# Side-chain swaps in a minibinder against a DUF4878 protein

The target was a DUF4878 domain-containing protein from Bacteroidota, or possibly one domain of it. The site combined a helical surface with neighbouring loops and a few strand residues.

Target sequence: MKKIIAIAGAALLFVSCSNGPKNTVQNFTENMAKGKVDEAKKYATESTGKLVDFAASVGGTPIEPNYKFEFIKDSIVDNKAWVKFKNQEGKEEEMQVVKIDGKWLVHIDSKK

Starting minibinder, 63 residues: MADVEKLTDEELREYITLMLKLHKKMGFSIDEVERLFKKHVEELGMYKAIEMFKKIKKIVEAE

Predicted complex (target, then binder):
């Protein structure tokens, strides 16, 4: 009962520790880069999920299998956070995540 | 609505803007996205969407 119990306990603690803004952006961007649209949407708001569906429907979801998420830092204010990272071109970019029902989700907004 | 041809002009503009911002943030090829988008909407006869895309591309690339 040793390994199964310890793994389950460690997995619970690990999930709690890895559900932050960094983890959300990493999973979103890496799944998008692999063309795993349905997986990426799990880390996005409903509105951003519709955006991902739109991109997929018009053939605009390039697959970059060698994509690597390069975290720089995040800034968290209440239920909003901004994750700075280096994109595939080596440029610093920033992605917003929002906390909804205890989950950090990628939110992409063109308004304002 | 997933069907591109059923979107209003406002909805289409919003989705194109967001798609280009996402691809820029990830460092994906905007030119490849434009080529694929153009092919798709030309098959639907939506030629005004191509001009809308080009205008938005200029705005997003300037940011």
């Amino acid at each position: 009962m040793k390994k199964i119990i310890a793994i389950a306990g460690a997995a619970l603690l690990f999930v709690s520790c890895s559900n932050g803004p960094k983890n959300t952006v990493q999973n979103f961007t890496e799944n998008m880069a692999k063309g795993k649209v349905d997986e990426a949407k799990k880390y996005a708001t409903e509105s951003t999920g519709k955006l991902v569906d739109f991109a997929a429907s018009v053939g605009g979801t390039p697959i970059e299998p060698n994509y690597k998420f390069e975290f720089i830092k995040d800034s968290i204010v209440d239920n909003k956070a901004w994750v700075k990272f280096k994109n595939q071109e080596g440029k610093e970019e920033e992605m917003q995540v929002v906390k909804i029902d205890g989950k950090w989700l990628v939110h992409i907004d063109s308004k304002k | 609505m997933a069907d591109v041809e059923k979107l209003t002009d406002e909805e289409l503009r919003e989705y194109i803007t967001l798609m280009l911002k996402l691809h820029k943030k990830m460092g994906f090829s905007i030119d490849e996205v434009e080529r694929l988008f153009k092919k798709h909407v030309e098959e639907l006869g939506m030629y005004k969407a191509i001009e809308m895309f080009k205008k938005i591309k200029k705005i997003v690339e300037a940011e």

The binder's first helix lay across target L51, F54 and I108, the loop after it reached target Q88, and its second helix met target V58 through P62. Each variant was made from the best design at that point, called the parent sequence. All structures and binding effects here, however plausible, were computed rather than measured.

## G27K

Binder G27, in the loop after helix 1, made a backbone hydrogen bond to target Q88. With lysine there, the complex was predicted to be far less stable, and the swap was dropped. The binder could not be placed reliably, so there were no new contacts to inspect. The turn may need a backbone conformation, or a close fit, that suits glycine.

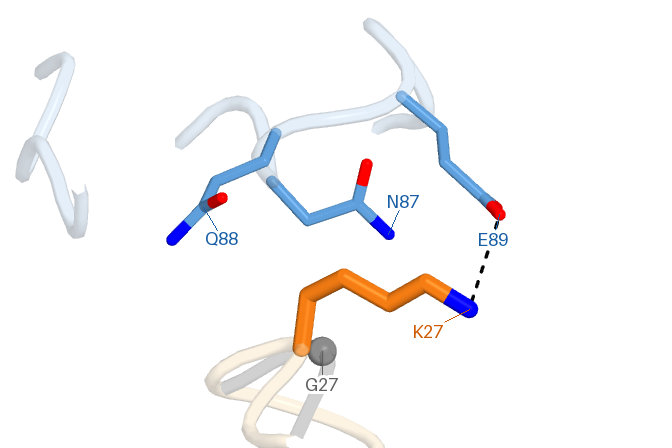
G27K near target N87, Q88 and E89, with the old residue in gray, the new one in orange and the target's residues in blue. The close-ups each come from a single predicted structure, whose polar contacts are dashed; some don't hold up in repeat predictions, and the text doesn't count them.

## M19F/M26H

In helix 1, binder M19 touched target F54, A55 and V58, while binder M26 rested on target T29 and M32 and shared a main-chain hydrogen bond with Q88. Against the parent sequence, the double swap came out far worse in prediction and was set aside. No dependable binding mode emerged. A polar histidine might fit poorly where flexible methionine had been, but its effect could not be separated from the phenylalanine's.

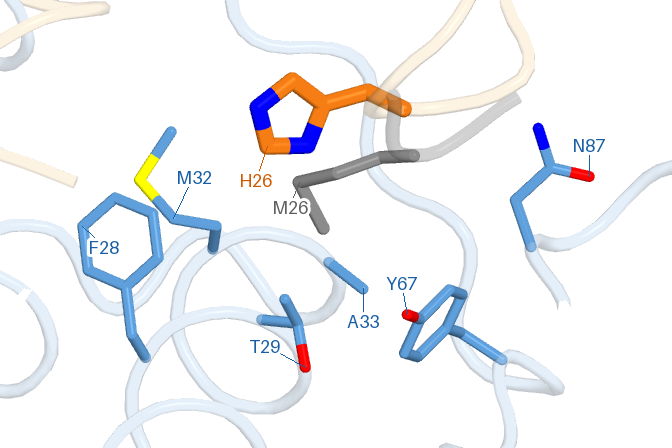
M26H, with the variant overlaid on the earlier pose, near target T29, M32, A33 and Y67.

## L22I/G27H

Binder L22, in helix 1, sat against target F28 and I108, and binder G27 bonded to target Q88. With both replaced, the binder was expected to bind far worse, so the parent sequence stayed. Its position on the target was uncertain. Losing the glycine might have been enough, as with G27K, which left the effect of isoleucine unknown.

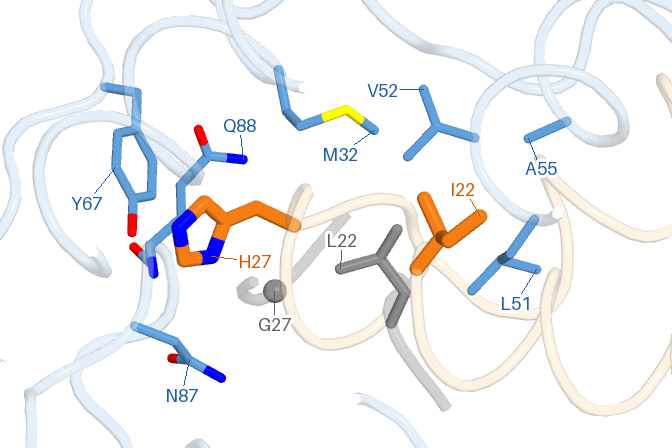
L22I/G27H, superimposed on the earlier pose, with target M32, L51, Y67, N87 and Q88.

## K25N

Binder K25, late in helix 1, hydrogen-bonded to the backbone of target E94 and leaned on M95. With asparagine, the modelled complex was about as stable as before, and lysine was retained. N25 kept the E94 bond, touched and hydrogen-bonded to target E93, and bonded through its backbone to target N87. These polar contacts may have offset the lost packing on M95.

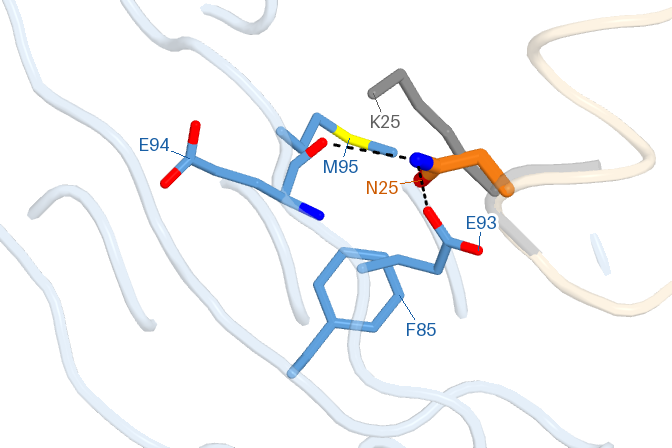
K25N beside target F85, E93, E94 and M95.

## L22P/L36A

This variant changed binder L22, which contacted target F28 and I108, and binder L36, which met target G59 from helix 2. The prediction was far worse than for the parent sequence, and neither swap was kept. No trustworthy pose resulted. Proline lacks the amide hydrogen that a helix needs and probably disrupted helix 1, although shortening L36 could also have contributed.

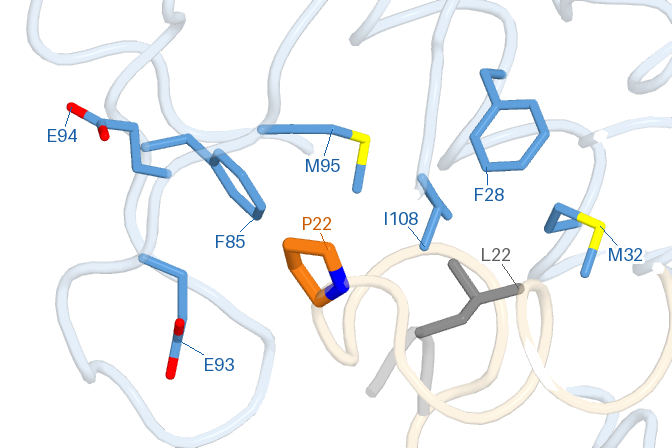
L22P, with the variant placed on the earlier pose, near target F28, M32, M95 and I108.

## F37N

Binder F37, in helix 2, lay against target V58. With asparagine in its place, the binder was predicted to bind about equally well, and the parent sequence stood. N37 still touched V58 and hydrogen-bonded to the target backbone at V58 and G60. Binder H23 moved from target P62 to T61, and the backbone of binder M26 bonded to target Y67. The added hydrogen bonds plausibly compensated for the missing ring.

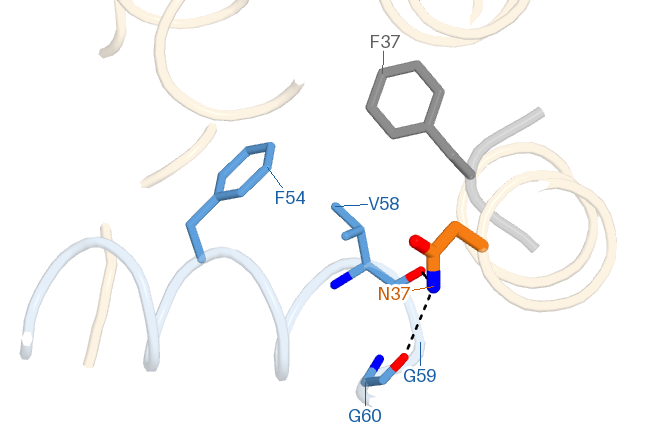
F37N facing target F54, V58, G59 and G60.

## G27N

Asparagine replaced binder G27, the loop residue whose backbone bonded to target Q88. The computed complex was far less stable, so glycine remained. Again the binder found no convincing placement. Asparagine often tolerates glycine-like backbone angles, so this suggested that the turn had either very strict geometry or no room for a side chain.

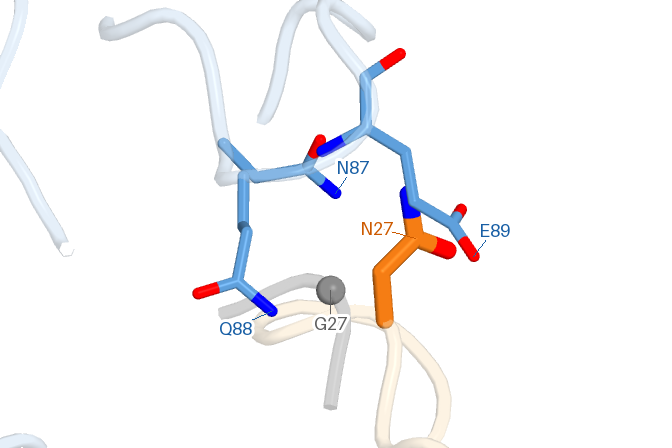
G27N, overlaid on the earlier pose, beside target N87, Q88 and E89.

## M19Y

Binder M19, in contact with target F54, A55 and V58, became tyrosine. Compared with the parent sequence, this variant was predicted to be better, and it was carried forward. Y19 preserved that packing and added a hydrogen bond to the backbone of target G60. Binder H23 left target P62 to touch and hydrogen-bond to T61, binder M26 gained target A33, and binder L36 lost target G59.

Tyrosine seemed to suit this spot because its ring could cover the hydrophobic end of the target helix while its hydroxyl reached the loop beyond. An aromatic ring was evidently tolerated here, which cast suspicion on M26H in the earlier pair without settling the matter.

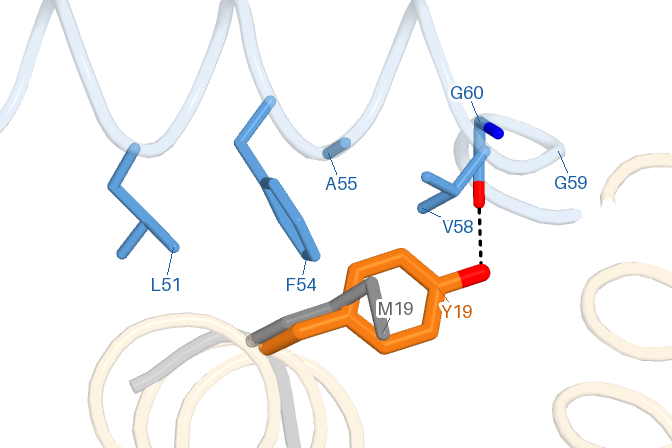
M19Y against target F54, A55, V58 and G60.

## F37I

Binder F37, still resting on target V58, became isoleucine. The binder was expected to bind worse with this swap, which was discarded. I37 also touched V58, and binder L36 regained target G59, so the contacts did not explain the decline. Perhaps isoleucine gave up aromatic surface without offering asparagine's hydrogen bonds, though F37N had been tested on a different parent sequence.

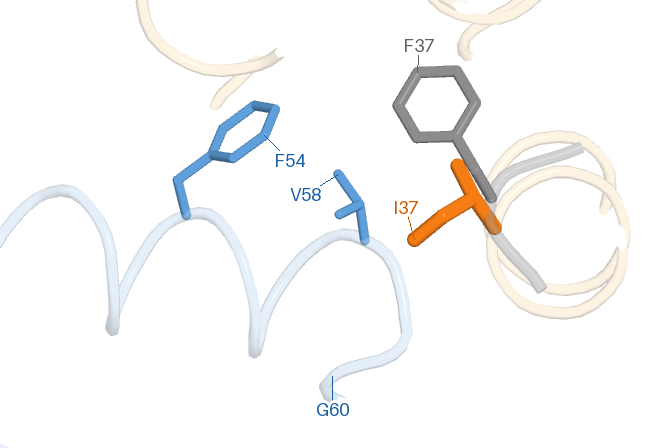
F37I near target F54, V58 and G60.

## A2I

Binder A2, in the N-terminal loop, only grazed target S57. Once it became isoleucine, the complex was predicted to be more stable, and the swap joined the parent sequence. I2 settled against target K50, D53 and F54 and made a backbone hydrogen bond to S57. The larger side chain probably anchored the binder's tail on the target helix. Elsewhere, binder K24 came close to the like-charged target K91.

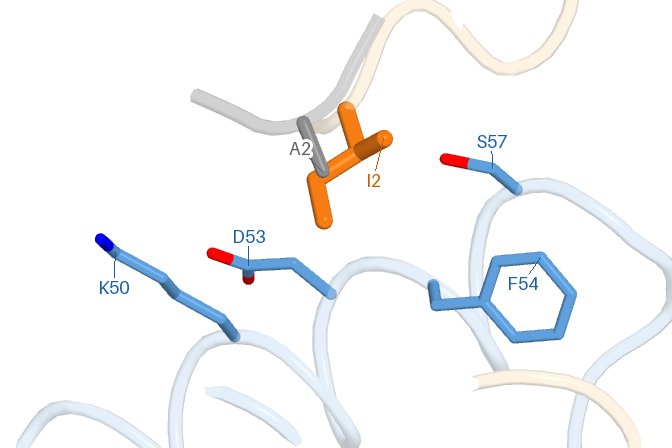
A2I alongside target K50, D53, F54 and S57.

## E32Y

Binder E32, early in helix 2, touched target P62. Relative to the parent sequence, tyrosine there gave a worse prediction and was not adopted. Y32 kept the P62 contact, but binder H23 shifted from target T61 back to P62, losing its hydrogen bond, and binder Y19 lost target V58. These losses may have outweighed the contacts gained between binder G27 and target Q88 and between binder F37 and target F54.

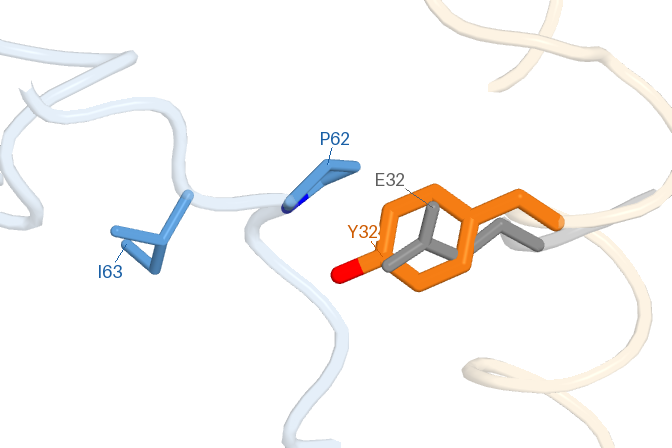
E32Y next to target P62 and I63.

## K24N/V41W

Binder K24, in helix 1, bonded through its backbone to target N87 and sat near target K91; binder V41, in helix 2, touched target V58. With both swaps made, predicted binding was far worse, and the pair was dropped. N24 only brushed N87, while W41 contacted target F54 and V58. Binder H23 lost its bond to target T61, and binder M26 and F28 came away from target Y67 and A33, respectively. Any relief of charge repulsion was evidently insufficient. The bulky tryptophan may have displaced the binder, but neither swap was tested alone.

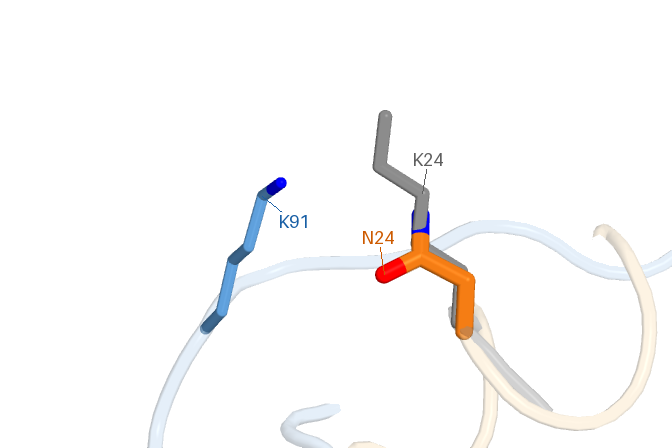
K24N with target K91.

## I16Y

Binder I16, in helix 1, abutted target F54. With tyrosine substituted, the modelled complex was far less stable, and isoleucine stayed. Y16 still met F54 and no other contacts changed, leaving the result unexplained. One possibility was that the ring crowded the binder's own core.

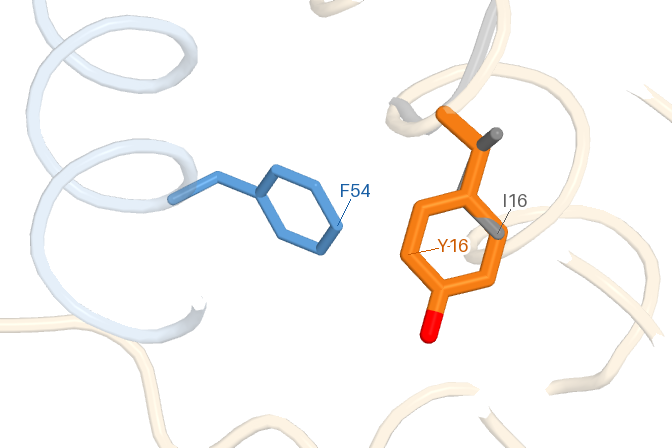
I16Y beside target F54.

## E63D

Binder E63, the C-terminal residue, had no persistent contact with the target. Aspartate was computed to be roughly equivalent to the parent sequence and was not taken forward. D63 was equally detached, as seemed reasonable for a conservative swap at a chain end. Binder K24 no longer lay near target K91, with no evident benefit.

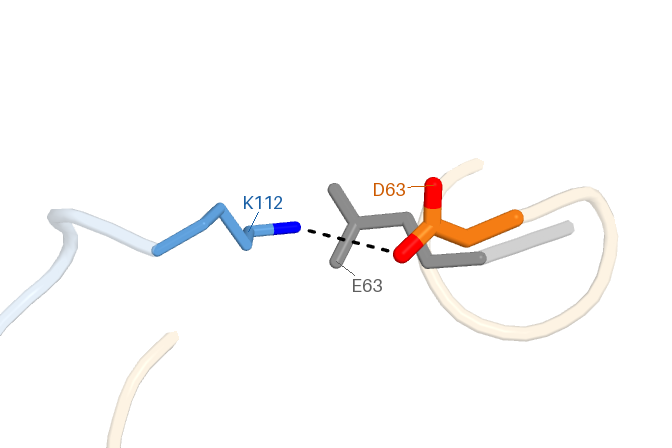
E63D with target K112.

## K21R

Binder K21, in helix 1, hydrogen-bonded to the backbone of target S110. With arginine, the binder was predicted to bind better, and this became the parent sequence. R21 kept that bond, binder K25 gained packing on target E93, and binder G27 bonded to target Q88 again, while binder M26 lost target A33. Arginine's longer reach and extra donors may have made the S110 bond easier to form, although the contacts offered no definite cause.

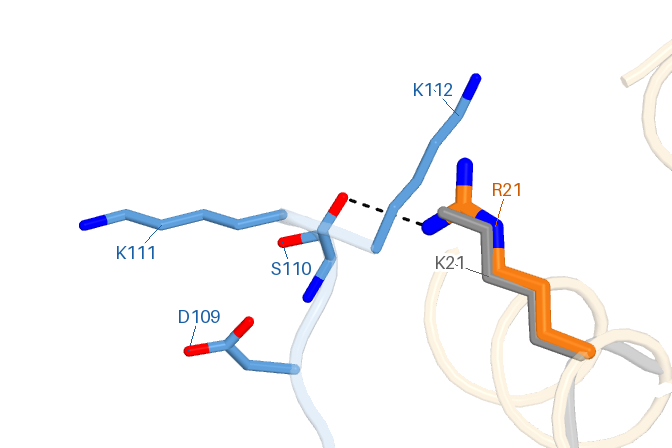
K21R near target D109, S110, K111 and K112.

## E63Q

Binder E63 now made a glancing contact with target K112. With neutral glutamine, the complex was expected to be about as stable as before, so glutamate was retained. Q63 had no lasting target contact. Binder M1 touched target A56 and binder K25 formed a salt bridge with target E93, without a net gain. Together with E63D, this suggested that the terminal side chain mattered little.

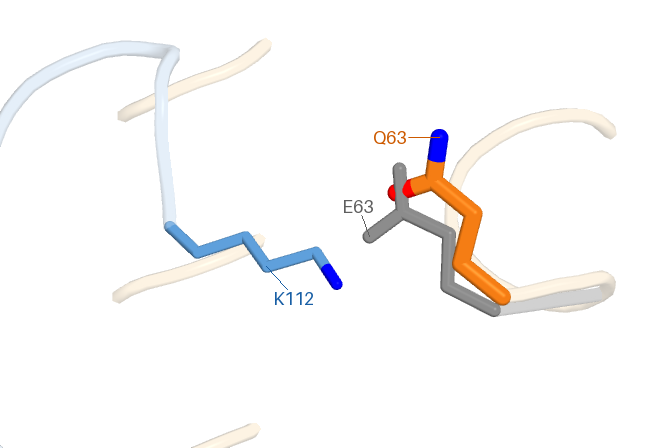
E63Q with target K112.

## F28I/H40R

Binder F28, in the loop between helices 1 and 2, spread across target A33, T61, P62, E64, Y67 and Q88. Binder H40, in helix 2, touched target V58 and G59. Set against the parent sequence, the pair gave a better prediction, and both swaps were kept.

I28 contacted only target P62 and Y67. R40 retained the histidine's packing and added a hydrogen bond to the backbone of target S57, while binder R21 and G27 lost their bonds to target S110 and Q88. Arginine suits the exposed carbonyls at the end of a helix, which may have helped, but the gain could only be assigned to the pair.

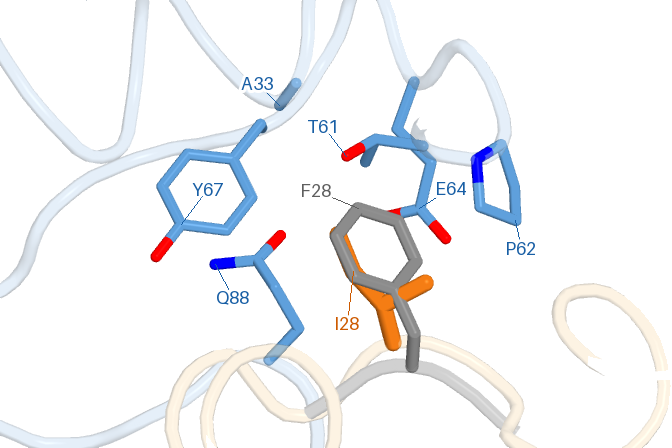
F28I among target A33, T61, P62, E64, Y67 and Q88.

## R40A

Binder R40, bonded to target S57 and lying across V58 and G59, was cut back to alanine. The binder was then predicted to bind far worse, so arginine stayed. A40 had no stable contact with the target, and the binder adopted a different pose. A substantial side chain here probably helped hold helix 2 in place. Because alanine also removed packing that histidine had supplied, this did not isolate the contribution of H40R.

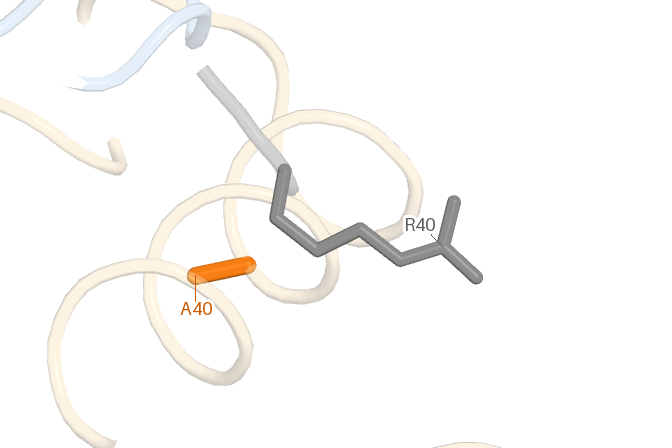
R40A, with the old binder overlaid on the new pose and no target residue close enough to draw.

## The best design and what the target favored

The best design carried A2I/M19Y/K21R/F28I/H40R. It was predicted to bind far better than the starting sequence, with a confidently modelled interface.

Final sequence: MIDVEKLTDEELREYITLYLRLHKKMGISIDEVERLFKKRVEELGMYKAIEMFKKIKKIVEAE

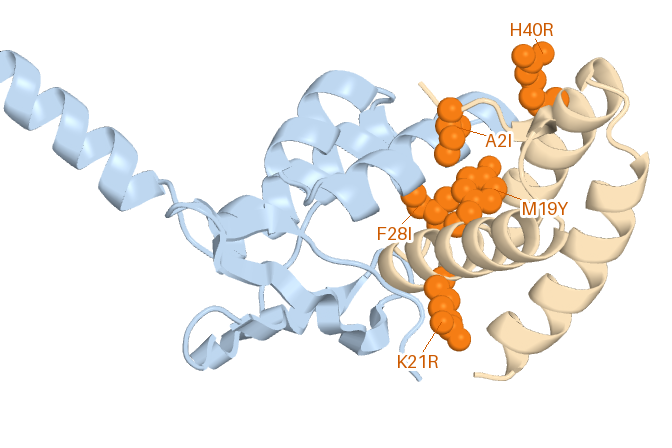
The final complex, with the target in pale blue, the binder in pale orange and the side chains that differ from the start as orange spheres.

The predictions favored broad hydrophobic cover of the target helix bearing L51, F54 and V58. Binder I2, V4, L7, L12, Y15, I16, L18 and Y19 supplied it, along with F37 and V41 from helix 2. Binder L22 and M26 covered the neighbouring patch of target F28, T29, M32 and I108, although they were changed only in pairs. Around this core, the favored side chains could hydrogen-bond to the target backbone: tyrosine at binder position 19 to G60, arginine at 40 to S57, and arginine at 21 to S110, though that last bond was absent from the final model.

The predictions argued for keeping glycine at binder position 27, and against tyrosine at 16 or 32, isoleucine at 37 and alanine at 40. They also disfavored the paired swaps that altered L22 or M26, as well as K24N/V41W. Asparagine at binder position 25 or 37 and conservative swaps at 63 made little predicted difference.